A protein surface rich in charged and polar side chains poses a chemical problem for an antibody: each polar group that gets buried must find a partner to replace the water it loses, while exposed hydrocarbon is scarce. Here that surface belonged to an XRE-family transcriptional regulator from Thermodesulfobacteriota, and the binder was an antibody Fv.

Target sequence: MCGEIRAQNATSEDDIQRLAAFHRRLVSGEEETFPAEVADRLLAGEHPVRVLRSHRGMTLQQVADACGVTNSHISQIEKGKRSMSTELLKKMAEALRVDAELLL

Starting Fv: VH: EVQLVESGGGLVQPGGSLRLSCAASGFTISNSEIHWVRQAPGKGLEWIGEIATASGNSNVHEKFKDRFTISVDKAKNSAYLQMNSLRAEDTAVYYCTRRPYPGSYGYYSDVWGQGTLVTVSS VL: DIQLTQSPSSLSASVGDRVTITCRASESISDKGDEYLQWYQQKPGKAPKLLIYAASKLESGVPSRFSGSGSGTDFTLTISSLQPEDFATYYCQQSLDPSTFGQGTKLEIK

The predicted pose of the binder on its target:
């Protein structure tokens, strides 16, 4: 189950996802709007997972449990020591309630 | 009563391989993380790695990543440490430990096995 | 890796003494008010036993003479009134990324 990538529209899946994320952001506004502090931290180069996890008030362990990984794994991602697989990126976006594009 | 029991230790020559088992009883292993820790004779504790047993996602310290792997078999309620290309410095007692599934403070090892000795010697 | 340095490396104390052991991390191991620091006791020939988790929380069944404190990089384990059964080696552990242990503090009781 983990790590499996569903191939619907093979060559443009990422483009479709980005377009869906843009449309959701446009339509629902309030879910895509973040305080200036969040934007400032992202612009300062802080890892988006850490910024958005902090914004959601979630602990490393809460995110780790939701994603089926360890808290150490999440910490390594936040420090830039480990990248996210496509599968983990999707789970992370669901756990943090944000578009996956924002976590890249 | 929650227990972890390690097995599979023994004497092995340099370059050899061993698979250690960590059998869980009194709880379902997939509701926890399993961590592997070792202790060389007369030395301190050294973390090897971990596995999120529900998903099978593992994380092995960079020091061991090329030689050691961690896995789980949910049907057998057990986790495993596969050790390859063993060296004399891998001689140690190997422990498995549990991190339970609780809320925000579930990142500590509350249950330890008794340990299994691995001796790497010619 | 985050290094943990314990002080002292060893000590001798008498029954009834108050004992403190410190653990210093090479970088902060706090996140959103959570402290990723544990204390373990290990007696010769035995597996480690959890005493304190999250810097200050006492594990079930551990005597109340044990306590932990600290945040960020500086942490302390205290035994308020040393008992003969407290002869052991004590380890701190950080569980943030990747997990590491202190070098240990050997406590001898006269």
């Amino acid at each position: 189950m983990c790590g499996e990538i569903r191939a619907q529209n093979a060559t443009s899946e990422d483009d479709i996802q980005r377009l869906a994320a843009f449309h959701r952001r446009l339509v629902s506004g309030e879910e895509e709007t973040f305080p200036a502090e969040v934007a400032d931290r992202l612009l300062a180069g802080e890892h988006p997972v850490r910024v958005l996890r902090s914004h959601r008030g979630m602990t490393l362990q809460q995110v780790a449990d939701a994603c089926g990984v360890t808290n150490s794994h999440i910490s390594q991602i936040e420090k830039g020591k480990r990248s996210m697989s496509t599968e983990l990126l999707k789970k992370m976006a669901e756990a943090l309630r944000v578009d996956a594009e924002l976590l890249l | 009563e929650v227990q972890l029991v390690e097995s599979g230790g023994g004497l092995v020559q340099p370059g050899g391989s061993l698979r250690l088992s960590c059998a869980a009883s009194g709880f379902t292993i997939s509701n926890s993380e399993i961590h592997w820790v070792r202790q060389a004779p007369g030395k301190g504790l050294e973390w090897i790695g971990e596995i999120a047993t529900a998903s099978g996602n593992s994380n092995v310290h960079e020091k061991f990543k090329d030689r050691f792997t961690i896995s789980v078999d949910k049907a057998k309620n057990s986790a495993y440490l596969q050790m390859n290309s063993l060296r004399a410095e891998d001689t140690a007692v190997y422990y498995c430990t549990r991190r339970p599934y609780p809320g925000s403070y579930g990142y500590y090892s509350d249950v330890w096995g008794q340990g299994t000795l691995v001796t790497v010697s010619s | 890796d985050i290094q943990l340095t314990q002080s002292p490396s060893s000590l001798s104390a008498s029954v009834g003494d108050r004992v403190t052991i410190t653990c210093r991390a090479s970088e902060s191991i706090s996140d959103k008010g959570d402290e990723y620091l544990q204390w373990y006791q290990q007696k010769p020939g035995k597996a480690p036993k959890l005493l304190i988790y999250a810097a200050s929380k006492l594990e079930s069944g551990v005597p109340s003479r044990f306590s932990g404190s600290g945040s960020g990089t500086d942490f302390t384990l205290t035994i308020s009134s040393l008992q003969p059964e407290d002869f052991a080696t004590y380890y701190c552990q950080q569980s943030l990324d990747p997990s590491t242990f202190g070098q240990g503090t050997k406590l001898e009781i006269k």

Every structure and effect on binding described here came from computation, not experiment. Residues are numbered sequentially along each chain, with H: and L: marking the antibody's heavy and light chains and no prefix marking the target. Each step was compared with the reference, the best design up to that point, and its changes were kept only if it became the new reference.

The first step, H:G103D in CDR-H3, was predicted to impair binding. The glycine had only grazed Q61, and the variant could not be placed reliably on the target, so the contacts offered no explanation.

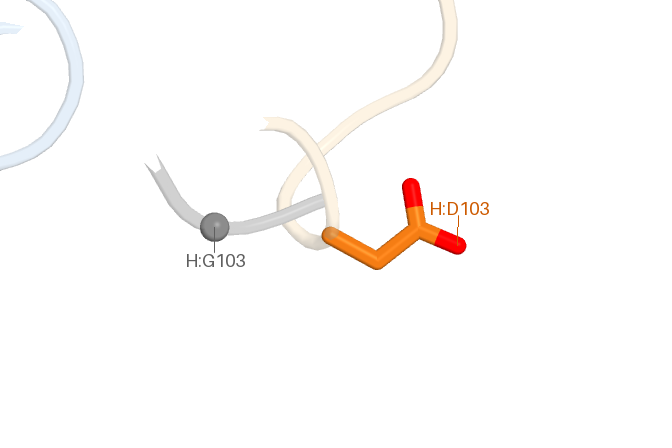
The site of H:G103D, with no target residue near enough to draw; close-ups show the old side chain in gray, the new one in orange and target residues in blue. In every panel, a dashed line is a polar contact in that particular model; only those that persist from model to model count as bonds in the text.

With L:E27K in CDR-L1, computed binding went down. The glutamate had formed a salt bridge with K79, and no dependable complex emerged with lysine. The reversal probably turned an attraction into a repulsion.

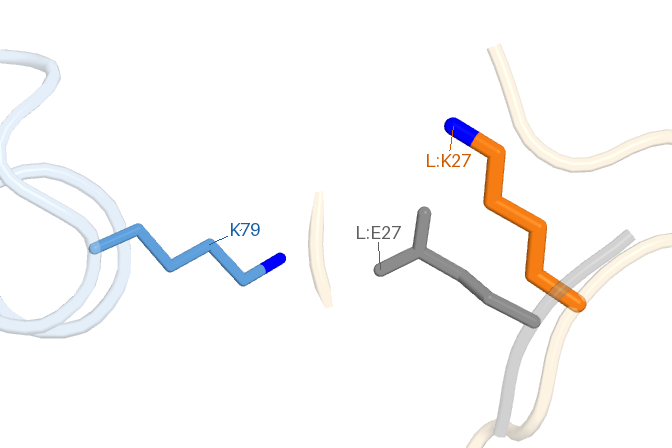
L:E27K beside K79.

L:Y36G, also in CDR-L1, was predicted to diminish binding. The tyrosine had rested against L60, one of the site's few hydrophobic side chains. Glycine left the binding geometry uncertain, perhaps because nothing remained to fill that space.

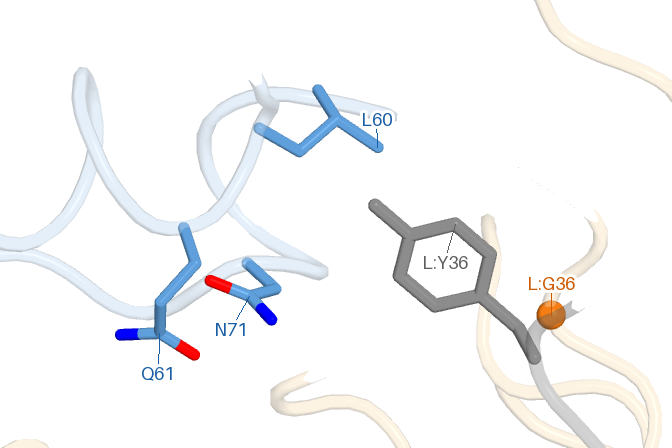
L:Y36G with L60, Q61 and N71.

The pair H:R99Y/L:S95L was predicted to impair binding. H:R99 in CDR-H3 had no consistent target partner, while L:S95 in CDR-L3 had hydrogen-bonded to N71 through its backbone. The variant's placement was unreliable, and neither change could be singled out as the cause.

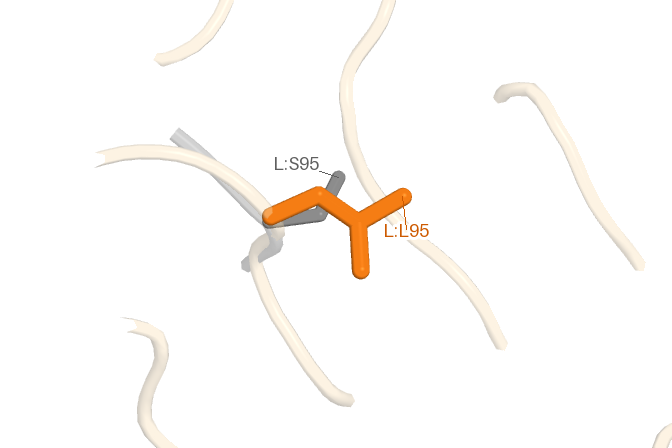
L:S95L, with no target residue within drawing range.

Computed binding fell with L:D97H. This CDR-L3 aspartate had lain against S75 and Q76, hydrogen-bonded to Q76 and formed salt bridges with K79 and K81. Histidine, bulkier and lacking the negative charge, presumably could not sustain that network, and it gave no trustworthy complex.

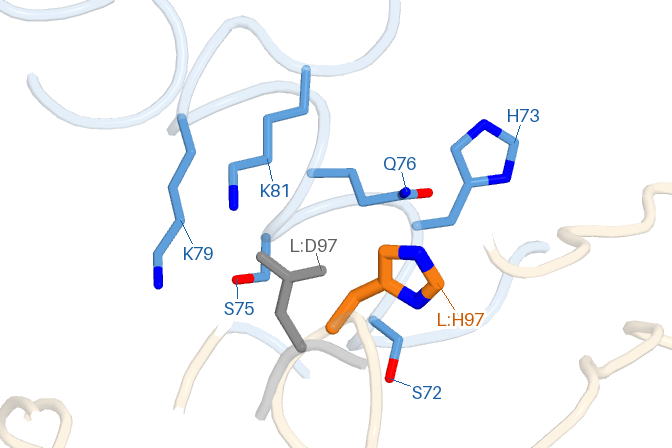
L:D97H among S72, H73, S75, Q76, K79 and K81.

L:K32M in CDR-L1 was predicted to boost binding. Lysine had touched G57 without forming a salt bridge, whereas methionine contacted both G57 and T59. A similarly long but uncharged side chain is cheaper to remove from water, which may have suited this target loop. The variant became the reference.

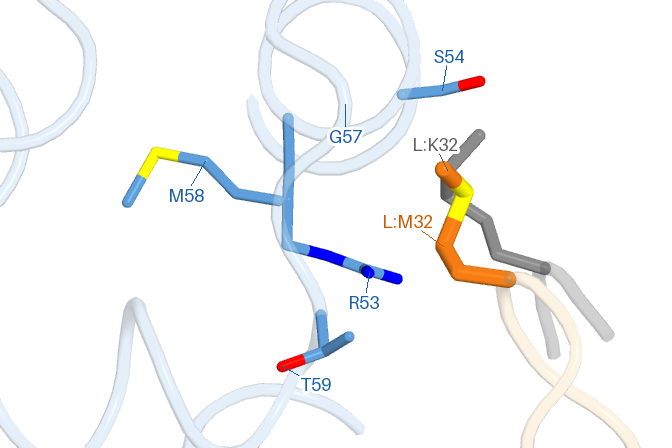
L:K32M near R53, S54, G57, M58 and T59.

H:N59S in CDR-H2 left computed binding about the same. Asparagine had hydrogen-bonded to S72, Q76 and R82, and the shorter serine scarcely reached the latter two. New contacts elsewhere may have compensated: H:S55 and H:N57 with G68, and L:D97 with K79. The asparagine stayed.

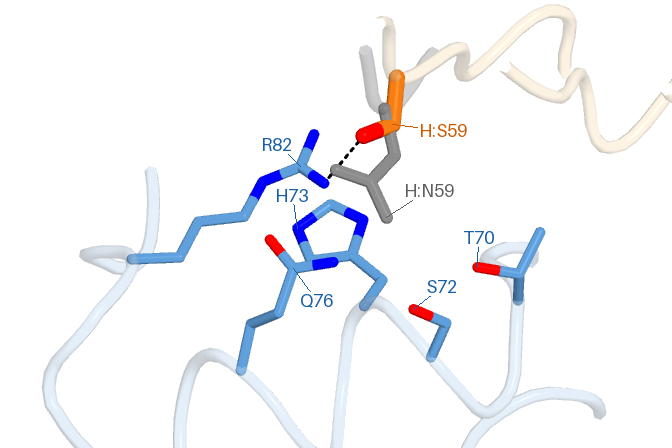
H:N59S with T70, S72, H73, Q76 and R82.

L:D31Y was predicted to impair binding severely. The CDR-L1 aspartate had formed salt bridges with R50 and R53 while touching L60. With tyrosine, no convincing arrangement was found, suggesting that a large neutral ring was a poor substitute for a compact carboxylate beside arginines.

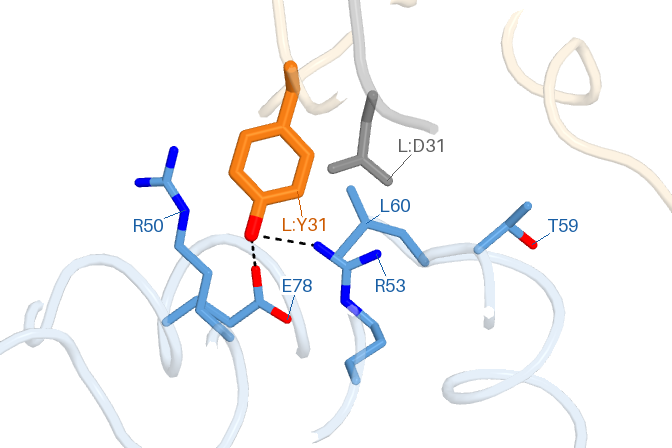
L:D31Y with R50, R53, T59, L60 and E78.

H:G106A in CDR-H3 made little difference to predicted binding. Glycine had brushed Q61 and N71, and alanine made no lasting contact. Although H:Y107 now met Q61 and H:N57 bonded to the G68 backbone, the added methyl group brought no clear benefit.

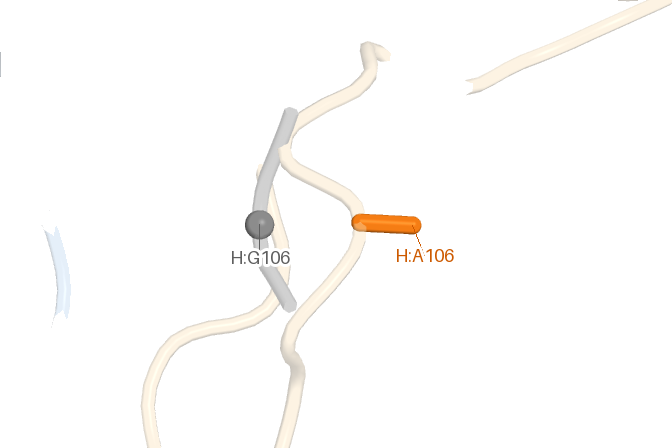
H:G106A, with the old binder laid onto the new pose and no target residue close enough to draw.

Computed binding went up with H:A52V in CDR-H2. Alanine had touched only V69, but valine covered G68, V69 and T70, so its two extra carbons probably filled space along this loop. Hydrogen bonds also appeared from H:N57 to the G68 backbone and from L:D97 to S75. This design took over as the reference.

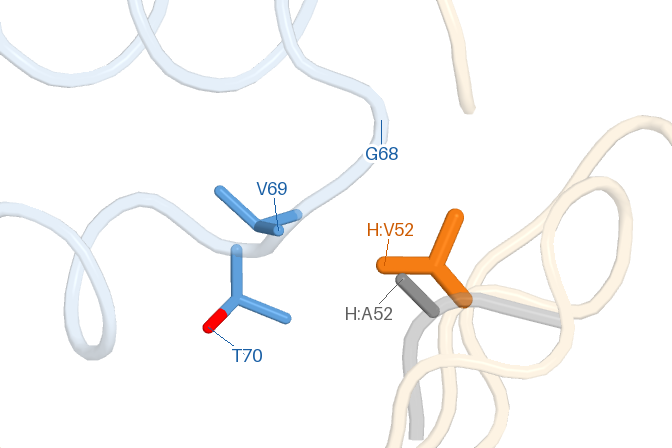
H:A52V against G68, V69 and T70.

L:Y36H was predicted to leave binding essentially unchanged. In this reference the tyrosine only skimmed L60, Q61 and N71, and histidine skimmed N71 alone. L:D31 gained a backbone hydrogen bond with L60 but lost its R50 salt bridge, and H:E50 lost a hydrogen bond to S72. Given the earlier glycine result, a ring here may have mattered more than its identity. Tyrosine was retained.

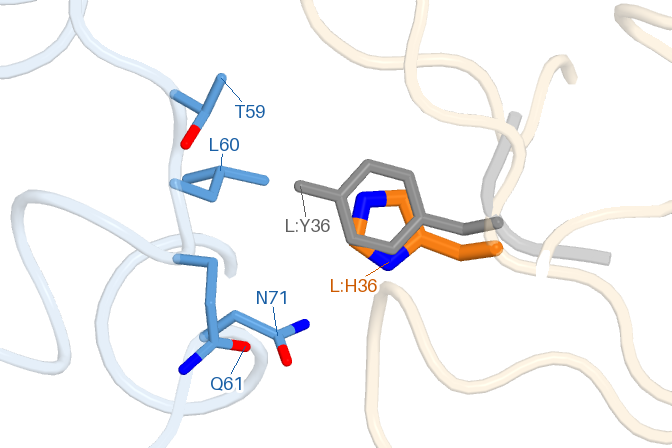
L:Y36H with T59, L60, Q61 and N71.

With H:E50R/L:L96I, computed binding dropped sharply. H:E50 in CDR-H2 had sat against T70 and hydrogen-bonded to T70 and S72, while L:L96 in CDR-L3 had contacted L60 and bonded to N71 through its backbone. The variant had no reliable placement. Arginine cannot accept hydrogen bonds as a carboxylate does, but isoleucine's branching near the backbone could also have contributed.

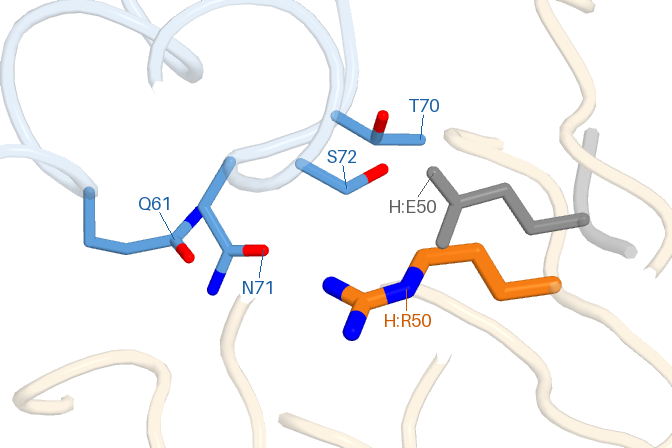
H:E50R with Q61, T70, N71 and S72.

H:N57Y in CDR-H2 was predicted to improve binding. Asparagine had touched V69 and hydrogen-bonded to the G68 backbone. Tyrosine spread across V69, T70 and H73 and hydrogen-bonded to H73, a plausible fit for a broad ring with a polar tip. There were costs: H:V52 lost contact with G68 and T70, H:N59 lost its bond to Q76, and L:D31 came near the like-charged E78. The variant nevertheless became the reference.

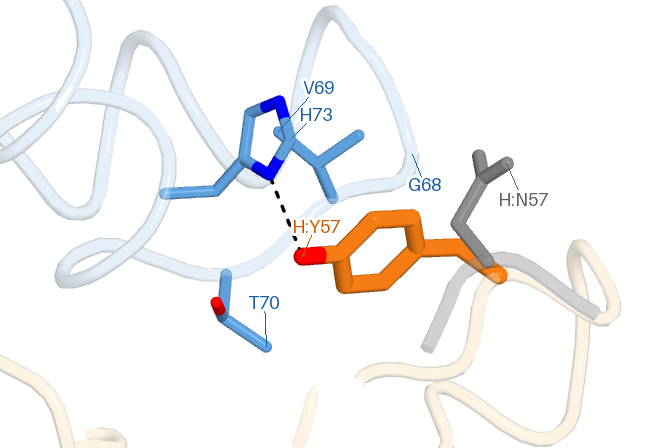
H:N57Y with G68, V69, T70 and H73.

H:E50Y/L:L96S was predicted to diminish binding greatly. The glutamate had still been bonded to T70 and S72, whereas the leucine had only glancing contacts with L60, N71, S72, S75 and K79. No credible complex resulted. Both pairs that removed H:E50 fared badly, hinting that its carboxylate mattered, but both also replaced L:L96.

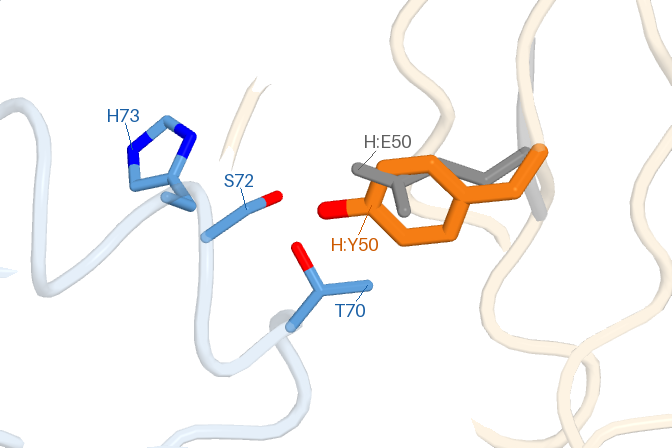
H:E50Y with T70, S72 and H73, the variant laid onto the earlier design's pose.

Computed binding rose with H:E33Q/L:D34I. In CDR-H1, glutamate had grazed Q61 and T70, and glutamine grazed only T70. In CDR-L1, isoleucine settled against T59, which aspartate had hardly reached. L:Y36 regained contact with L60, and L:D97 gained a hydrogen bond to Q76 while losing its K81 salt bridge. Removing two charges with no target partner and adding nonpolar contact could each have helped, but their effects were not separated. Both changes entered the reference.

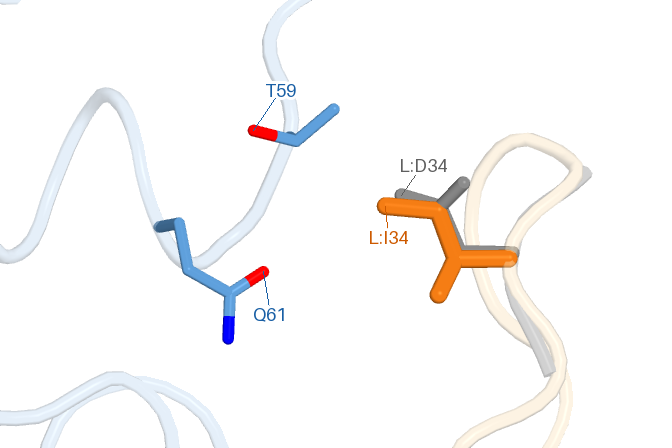
L:D34I beside T59 and Q61.

H:P100E in CDR-H3 had no appreciable effect on predicted binding. Neither residue engaged the target consistently, so the new charge found no partner there, and L:Y36 slipped off L60. Proline remained.

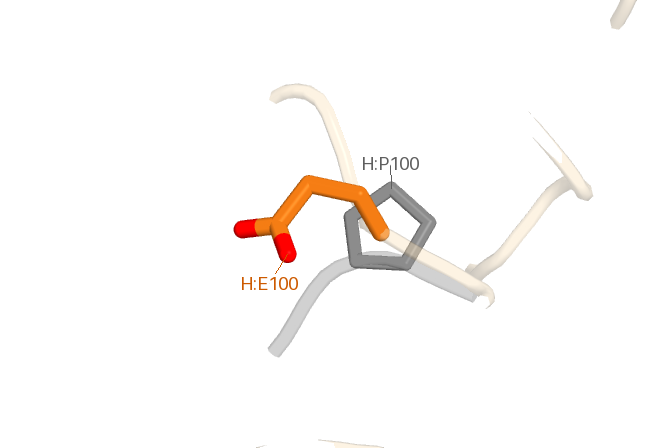
H:P100E, with no target residue near enough to show.

When H:G103D was tried on this reference, computed binding held roughly level. Glycine had only brushed D65, and the aspartate variant formed a backbone hydrogen bond with it, but no salt bridge. The change was not kept. Its different outcome in the starting design suggested that its effect depended on the surrounding residues.

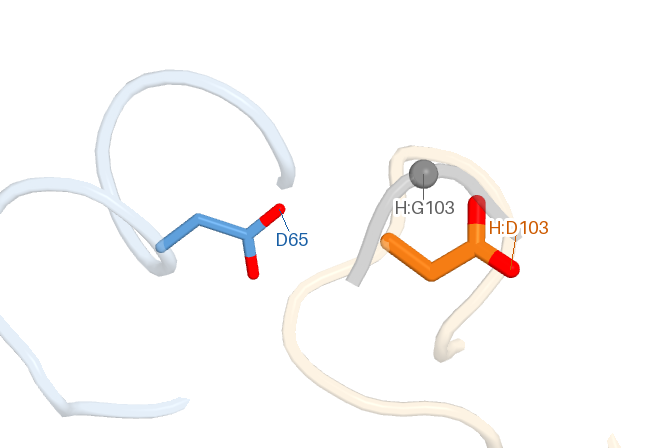
H:G103D beside D65.

The best design overall carried H:E33Q/H:A52V/H:N57Y/L:K32M/L:D34I. It was predicted to bind far better than the starting Fv, with a confidently modelled interface.

Final Fv: VH: EVQLVESGGGLVQPGGSLRLSCAASGFTISNSQIHWVRQAPGKGLEWIGEIVTASGYSNVHEKFKDRFTISVDKAKNSAYLQMNSLRAEDTAVYYCTRRPYPGSYGYYSDVWGQGTLVTVSS VL: DIQLTQSPSSLSASVGDRVTITCRASESISDMGIEYLQWYQQKPGKAPKLLIYAASKLESGVPSRFSGSGSGTDFTLTISSLQPEDFATYYCQQSLDPSTFGQGTKLEIK

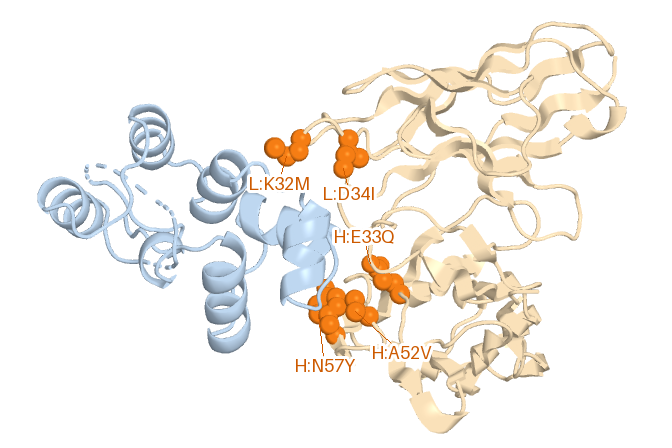
The whole final complex, with the target in pale blue, the binder in pale orange and side chains that differ from the start as orange spheres.

For this target, the predictions favored keeping acidic side chains opposite basic ones: L:D31 at R53, and L:E27 and L:D97 at K79, with L:D97 also bonding to S75 and Q76. Further hydrogen bonds linked H:E50 to T70 and the backbones of L:S95 and L:L96 to N71. Around this polar network, they favored uncharged side chains that covered the target's loops: methionine at L:32 on G57 and T59, valine at H:52 on V69, and tyrosine at H:57 reaching from V69 to H73. Isoleucine at L:34 and glutamine at H:33 were supported only as a pair, and position L:36, beside L60 and Q61, appeared to need a ring or comparable bulk.

The predictions argued against reversing or removing the salt-bridging charges, reducing L:36 to glycine, and replacing H:E50 and L:L96 together. None of the CDR-H3 changes tried offered a computed gain.